The target was a DUF3572 family protein from Sphingomonas: MPVTTPTDAVSLGLIALATAVSDERRARRFLNLTGIGTEELRARAADPAILAALIRFLEAFEPDLVEVAGEIGVKPDELVAARRALEEAEQQ

The starting design was a nanobody (VHH), numbered sequentially along its chain: QVQLQESGGGLVQAGGSLRLSCAASGRTSGILVMGWFRQAPGKEREFVAAITWSDGSTNYADSVKGRFTISRDNAKNTVYLQMNSLKPEDTAVYYCAAVYTDSGGTLSRYWGQGTQVTVSS

The predicted pose of the binder on its target:
């Protein structure tokens, strides 16, 4: 059986989240825009909805997307693909 | 605090195999994901593989799919990277990384110190 193309994006999403929120200014903006509290974020960090919201937040300001992708060592397109996969998982 | 210690790097001929290990110590109960990144001389660091701690789901870079396998040992808070069919372009310093929630609820990313993998032709 060939290796499937669907890859669970939760692990990459978690890495992106931790990277993005290490910048205090960005973290405040993300939490303010989404209304997510710090306790809720901790409890639901692996939730596909939370992770997809984080990546959409980065997509809304491309310098952030590029910076976070660079720190992780992936291309910005890989984060966008992860967001799509997370949104598909959420709809399931 | 969480400390990450990589091991298993070395010199190997093309086509060979190596297995990397990364042991987490300290306050390990907050680990959410562990994974591997690599940086070759003169290149940007790149993602290699990651495993989600809660359910064991995995993610791989396209350049390593089918050749590398990430796995974990639940009892030892250790992740492994089995690297098969190694190529000279796999030569890099390999870094273990973890995403962790500390006791105050803050998400943080930790890096190991790196282990050298050299693949000769």
């Amino acid at each position: 059986m060939p290796v499937t193309t669907p890859t669970d994006a939760v692990s990459l999403g978690l890495i992106a989240l931790a990277t993005a929120v290490s910048d205090e200014r960005r973290a405040r903006r993300f939490l303010n825009l989404t209304g997510i509290g710090t306790e809720e974020l901790r409890a639901r960090a692996a939730d596909p909805a939370i992770l997809a919201a984080l990546i959409r937040f980065l997509e809304a300001f491309e310098p952030d997307l590029v910076e976070v992708a660079g720190e992780i060592g992936v291309k910005p397109d890989e984060l966008v693909a992860a967001r799509r996969a997370l949104e598909e998982a959420e709809q399931q | 605090q969480v400390q990450l210690q990589e091991s298993g790097g070395g010199l190997v001929q093309a086509g060979g195999s190596l297995r990397l290990s990364c042991a987490a110590s300290g306050r390990t109960s907050g680990i959410l994901v562990m994974g591997w990144f690599r940086q070759a001389p003169g290149k940007e660091r790149e993602f290699v593989a990651a495993i989600t701690w809660s359910d064991g789901s995995t993610n791989y870079a396209d350049s390593v799919k089918g050749r590398f396998t990430i796995s974990r040992d639940n009892a030892k808070n250790t992740v492994y990277l089995q690297m098969n069919s190694l190529k000279p372009e796999d030569t890099a310093v390999y870094y273990c990384a973890a995403v962790y929630t500390d006791s105050g609820g803050t998400l943080s990313r930790y890096w190991g110190q790196g282990t050298q993998v050299t693949v000769s032709s």

All structures and effects on binding described here were predicted by computer, and none was measured in a laboratory.

Thr52→Tyr, in CDR2, was predicted to make the nanobody a far looser binder than the starting design. The threonine had formed a hydrogen bond to the backbone of target Ser11. With tyrosine, the binder could not be placed reliably, so its new contacts were unknown. A large ring may not have fitted so close to the target helix.

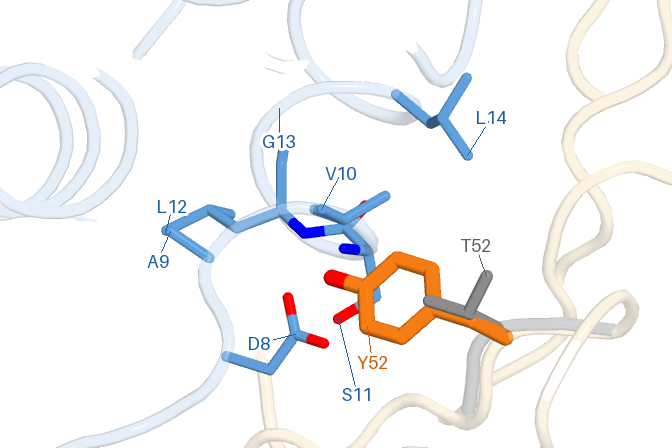
Thr52→Tyr is laid onto the earlier design's pose beside target residues Asp8 to Leu14, with the old side chain gray, the new one orange and the target's residues blue. Throughout, dashed lines are the polar contacts of just the one model drawn; the text follows the consensus of the predictions, so the two can differ.

Thr58→His, in CDR2, versus the starting design: predicted binding was about equivalent, and the mutation was not kept. Either side chain only grazed target Asp8 and Ser11. Elsewhere, binder Leu107 traded target Ala45 for Val21, and binder Thr52 lost its hydrogen bond. That the bond could go at no evident cost suggested that bulk had been the bigger problem with Tyr52.

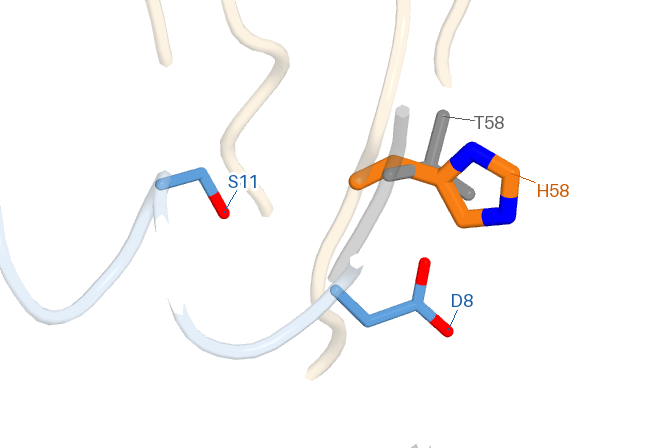
Thr58→His is shown with target Asp8 and Ser11.

Val99→Leu, in CDR3, was assessed, and the verdict was a predicted loss. Valine had rested against Ile15 and Ala18, a hydrophobic patch on the target helix, whereas the mutant gave no trustworthy arrangement of the two proteins. Leucine is also hydrophobic but reaches farther, so the likely difficulty was fit.

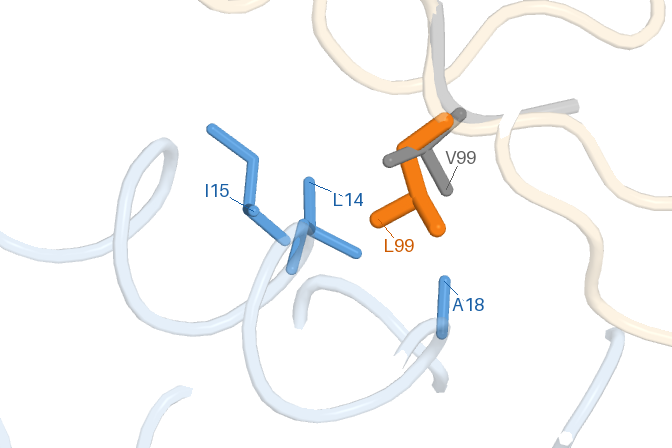
Val99→Leu is overlaid on the earlier pose, with target Leu14, Ile15 and Ala18.

Modelling of Gly105→Ala, in CDR3, placed it above the starting design, making it the best design so far. Glycine had only brushed target Arg42, but the alanine's backbone formed a hydrogen bond to it. The backbone of binder Asp102 did too, and binder Leu107 gained packing against target Ala18. Alanine permits fewer backbone conformations than glycine, so it may have steadied the loop in a shape that suited the target.

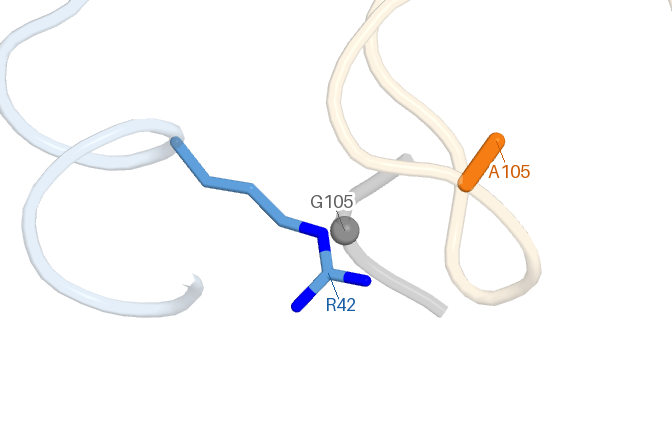
Gly105→Ala is shown with target Arg42, the old binder laid onto the new pose.

Ala50→Pro, in CDR2, was expected to make a looser binder than the best design so far, which now carried Ala105. Ala50 had made only glancing contact with target Ser11 and Ile15, and the mutant could not be positioned with confidence. Proline lacks a backbone amide hydrogen and may have distorted the strand beneath the binding surface.

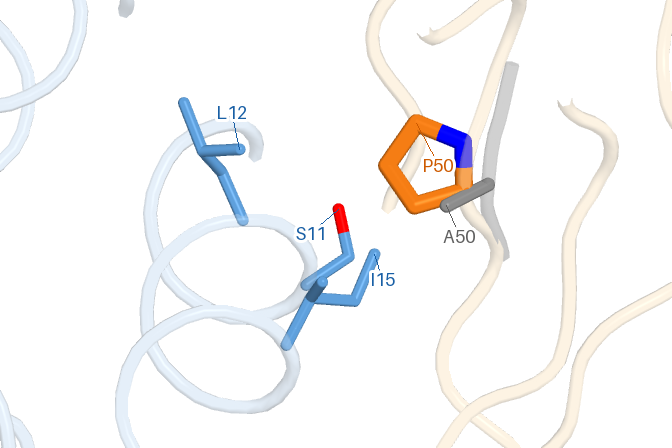
Ala50→Pro is overlaid on the earlier pose, with target Ser11, Leu12 and Ile15.

Arg109→Gln, in CDR3, versus the best design so far: about equivalent in the prediction, so arginine stayed. It had packed against and hydrogen-bonded to target Thr19, and formed a salt bridge with target Glu71. Glutamine instead leaned on target Ala18, while binder Leu107 lost its packing with target Ala45. The arginine's polar contacts apparently brought little net benefit, as can happen when water competes for the same groups.

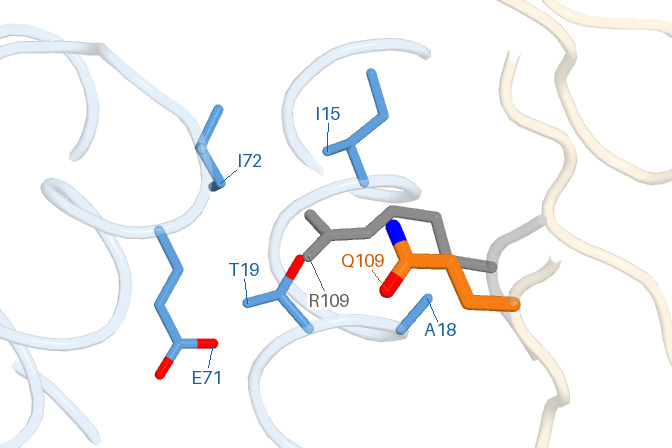
Arg109→Gln is shown with target Ile15, Ala18, Thr19, Glu71 and Ile72.

Thr58→Trp was evaluated, and the computed verdict was a loss. Where threonine had skimmed target Asp8 and Ser11, tryptophan lay against target Val3, Thr4 and Asp8, and binder Thr52 gained packing with target Ser11. However, binder Asp102 lost its backbone hydrogen bond to target Arg42. Extra contact near the target's possibly mobile N-terminus may not have repaid the cost of accommodating a side chain even larger than histidine.

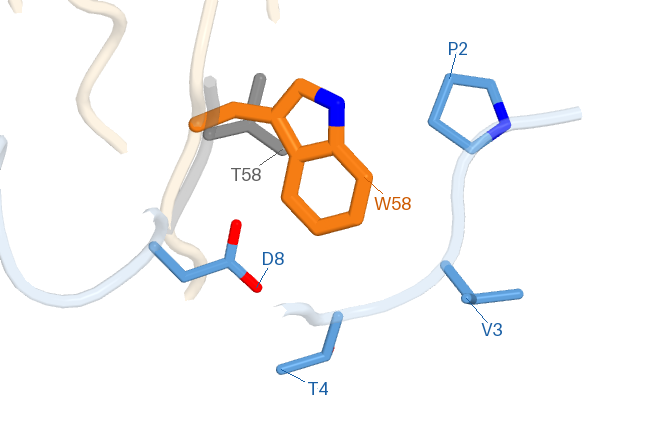
Thr58→Trp is shown with target Pro2, Val3, Thr4 and Asp8.

Modelling of Ser108→Thr, in CDR3, placed it roughly level with the best design so far, and it was not carried forward. Neither residue kept up any contact with the target, although neighbouring binder Arg109 gained packing against target Ala18. The added methyl group presumably had little to act on.

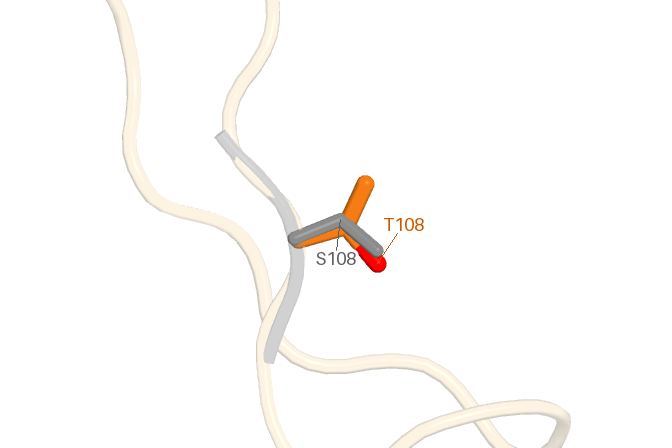
Ser108→Thr is shown with no target residue near enough to draw.

Val33→Leu, in CDR1, was predicted to loosen binding relative to the best design so far. Valine had sat against target Ser11 and Leu14, but leucine kept only Leu14, and the binder shifted. Binder Leu107 picked up target Val21, while binder Leu32, Phe37 and Phe47 lost their packing with target Leu14, Ile72 and Val74, respectively. The longer side chain seemed to have nudged a broad hydrophobic surface out of place.

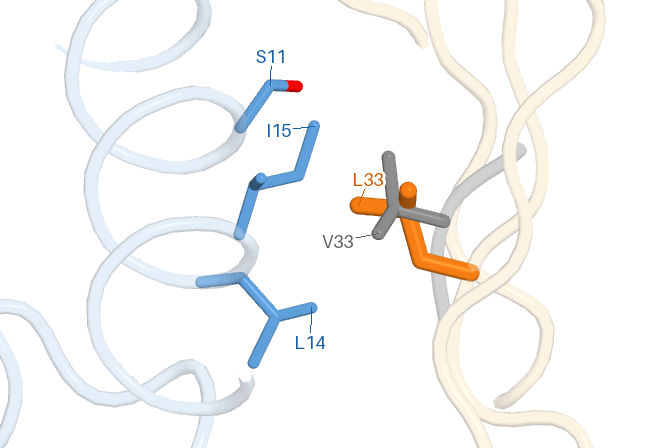
Val33→Leu is shown with target Ser11, Leu14 and Ile15.

Ala50→Val versus the best design so far: predicted binding was far weaker. Alanine's light contact with target Ser11 and Ile15 might have suggested a gap to fill, yet valine yielded no dependable complex. Taken with the proline result, this implied that the site had room for little more than a methyl group.

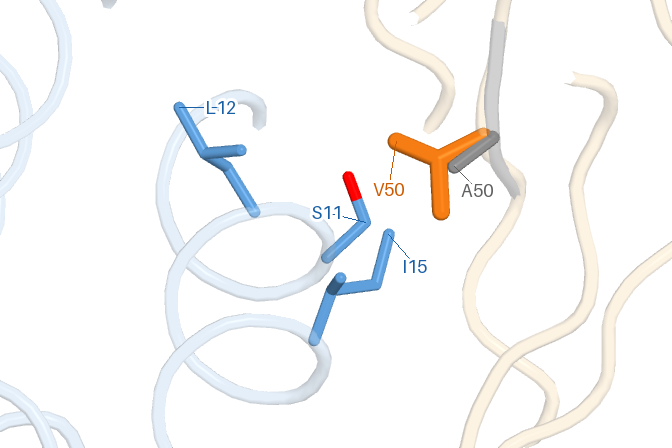
Ala50→Val is overlaid on the earlier pose, with target Ser11, Leu12 and Ile15.

Ser57→Thr, in CDR2, was assessed, and the verdict was a predicted loss. Serine had nestled against target Thr7 and hydrogen-bonded to its backbone. Threonine hardly met that residue, and binder Asp102 lost its backbone bond to target Arg42. Both side chains carry a hydroxyl, but threonine's extra methyl may have kept it from pointing toward the target's backbone.

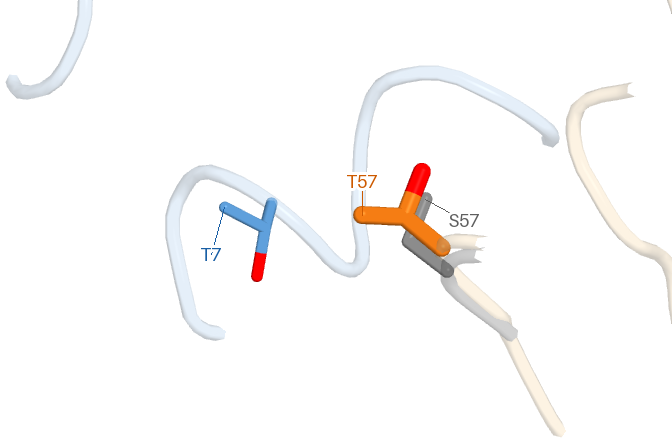
Ser57→Thr is shown with target Thr7.

Modelling of Arg109→Tyr placed it far below the best design so far. Arginine had engaged target Thr19 and Glu71, whereas the mutant's position on the target was uncertain. Since glutamine had given up the same salt bridge without a clear penalty, the lost charge was an unlikely explanation. The broad, rigid ring was the more plausible cause.

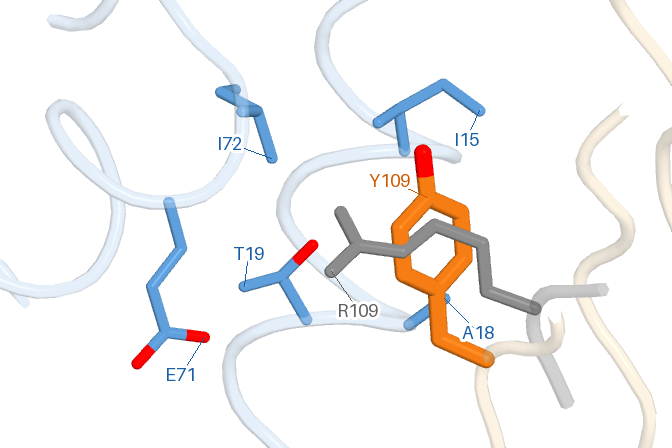
Arg109→Tyr is shown with target Ile15, Ala18, Thr19, Glu71 and Ile72.

Leu107→Glu, in CDR3, was expected to make a far looser binder than the best design so far. Leucine had covered target Leu17, Ala18 and Ala45, and no reliable binding arrangement emerged with glutamate. Those nonpolar side chains offer a carboxylate nothing to replace the water it sheds on burial, which probably explained the large drop.

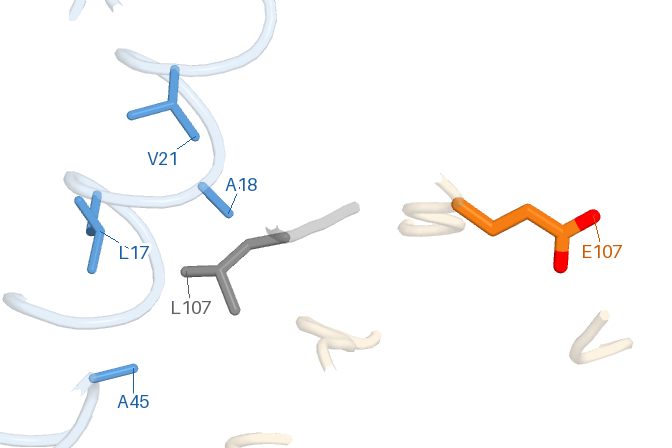
Leu107→Glu is overlaid on the earlier pose, with target Leu17, Ala18, Val21 and Ala45.

Val33→Pro versus the best design so far: far weaker in the prediction. Valine had fitted against target Ser11 and Leu14, but the proline complex was too uncertain to read contacts from. Proline is close to valine in size, so its ring and backbone constraints were the likelier trouble. With leucine also disfavored, this position appeared sensitive to exact shape.

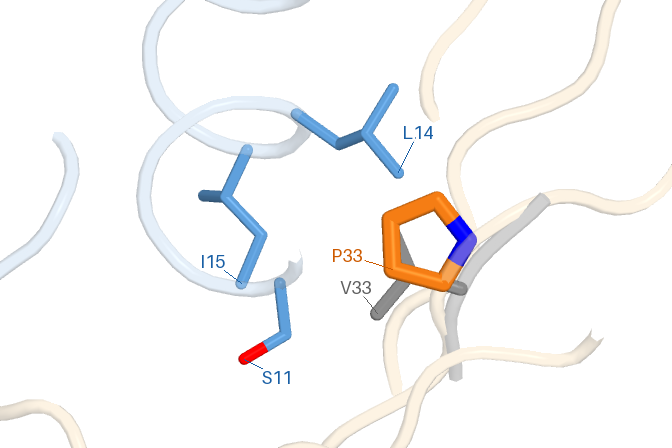
Val33→Pro is overlaid on the earlier pose, with target Ser11, Leu14 and Ile15.

Ile51→Phe, in CDR2, was evaluated, and the computed verdict was a loss. Isoleucine had just reached target Ser11, while phenylalanine made no lasting target contact, and binder Phe47 lost its packing with target Val74. This position usually points into a nanobody's core, so the larger ring may have disturbed the binding surface from behind.

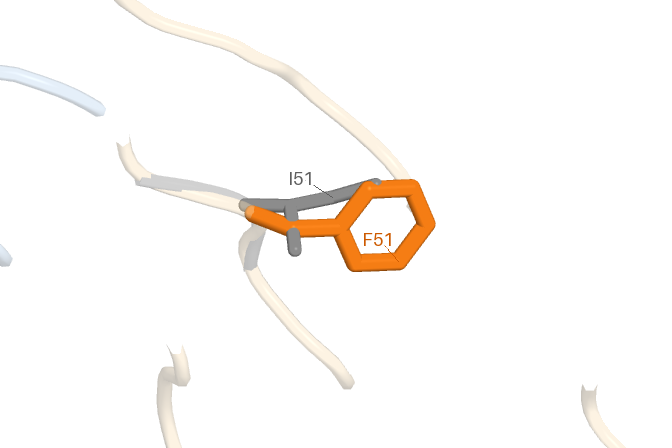
Ile51→Phe is shown with the old binder laid onto the new pose and no target residue near enough to draw.

Modelling of Leu107→Ile placed it above the best design so far, and Ile107 was carried forward with Ala105. Isoleucine lay against the same target residues as leucine, namely Leu17, Ala18 and Ala45, so the contacts did not explain the gain. Branching closer to the backbone may have given a snugger fit while preserving the hydrophobic character that glutamate lacked.

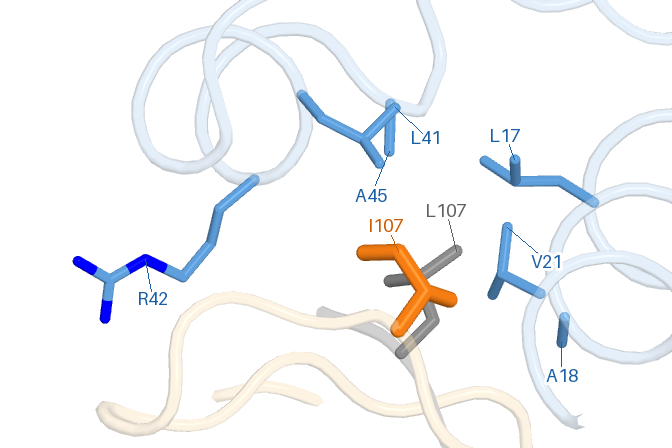
Leu107→Ile is shown with target Leu17, Ala18, Val21, Leu41, Arg42 and Ala45.

Arg109→Leu was predicted to make a tighter binder than the best design so far, and it joined Ala105 and Ile107. The hydrogen bond to target Thr19 and the salt bridge to target Glu71 disappeared, and leucine only grazed target Ile15, Ala18 and Thr19. Elsewhere, binder Ser57 gained a hydrogen bond to target Thr7, and binder Val99 gained packing with target Leu14. Being less polar than arginine or glutamine and smaller than tyrosine, leucine may have let the rest of the interface settle more closely.

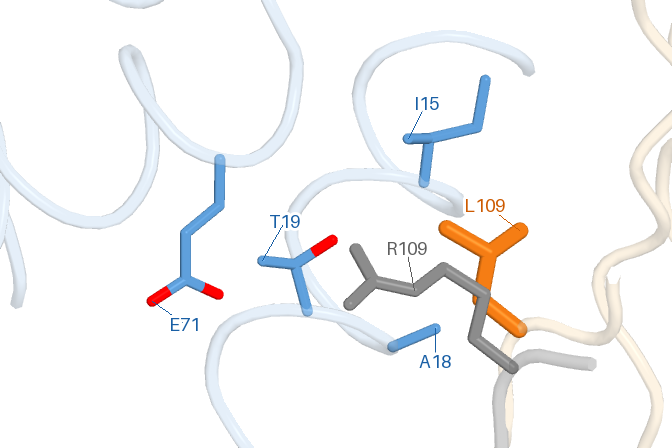
Arg109→Leu is shown with target Ile15, Ala18, Thr19 and Glu71.

Asn59→Val, in CDR2, versus the best design so far: predicted binding was far weaker. Asparagine had hydrogen-bonded to the backbone of target Asp8, whereas valine, whose side chain cannot make such a bond, pressed against target Ser11. The amide probably served as a polar anchor that nonpolar packing could not replace, although valine's branched shape may also have mattered.

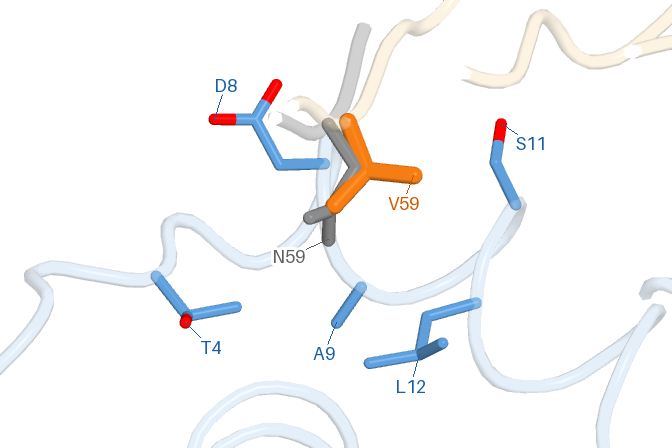
Asn59→Val is shown with target Thr4, Asp8, Ala9, Ser11 and Leu12.

Ile51→Gln was assessed, and the predicted verdict was roughly neutral, so isoleucine stayed. Both residues made only marginal contact with target Ser11, and binder Phe47 lost a backbone-to-backbone hydrogen bond with target Ile72 at no clear cost. Flexible glutamine may have adapted to a space that rigid phenylalanine could not.

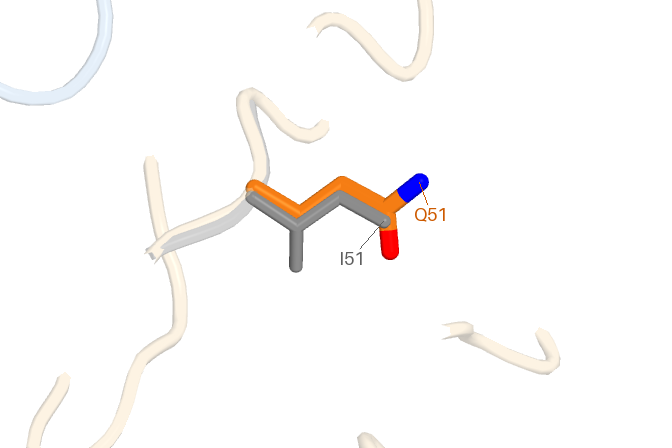
Ile51→Gln is shown with no target residue near enough to draw.

The best design overall carried Gly105→Ala + Leu107→Ile + Arg109→Leu. It was predicted to bind far better than the starting design, with moderate confidence in its modelled interface.

Its sequence was: QVQLQESGGGLVQAGGSLRLSCAASGRTSGILVMGWFRQAPGKEREFVAAITWSDGSTNYADSVKGRFTISRDNAKNTVYLQMNSLKPEDTAVYYCAAVYTDSGATISLYWGQGTQVTVSS

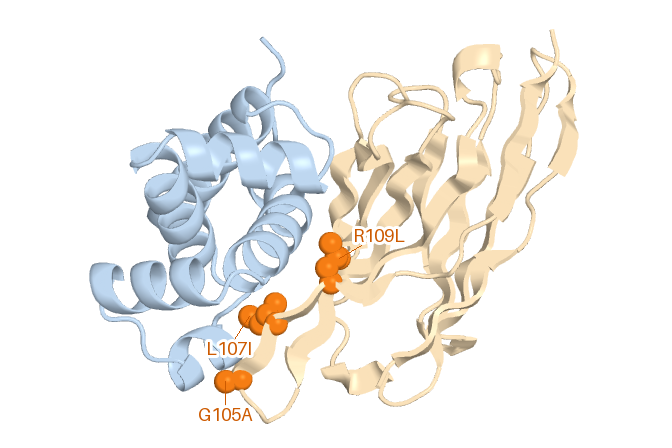
The whole final complex is shown with the target pale blue, the binder pale orange and the side chains of binder Ala105, Ile107 and Leu109 as orange spheres.

Taken together, the predictions favored a closely fitted hydrophobic surface over the target's helical residues Leu14, Ile15, Leu17 and Ala18. Binder Leu32, Val33, Val99 and Ile107 supplied much of it. Valine was preferred to leucine at positions 33 and 99, and isoleucine to leucine at 107, so side chains branching next to the backbone did best at all three. The binder's framework residues Phe37 and Phe47, which were never varied, bridged target Ile15 and Ile72, and Phe47 also met target Val74 and paired with the backbone of target Ile72 and Gly73.

Around that surface, the predictions favored compact polar side chains in CDR2, with binder Thr52, Ser57 and Asn59 hydrogen-bonding to target Ser11, Thr7 and Asp8, respectively. They preferred alanine at binder position 50, where space seemed tight, and at 105, where it finally rested against target Thr38 and Arg42. At binder position 109, a medium-sized aliphatic side chain did better than a salt-bridging arginine.

The changes to avoid in the binder, according to the predictions, were large aromatic rings at 51, 52, 58 or 109, proline at 33 or 50, even modest extra bulk at 33, 50, 57 or 99, a negative charge at 107, and trading the amide at 59 for a nonpolar branch.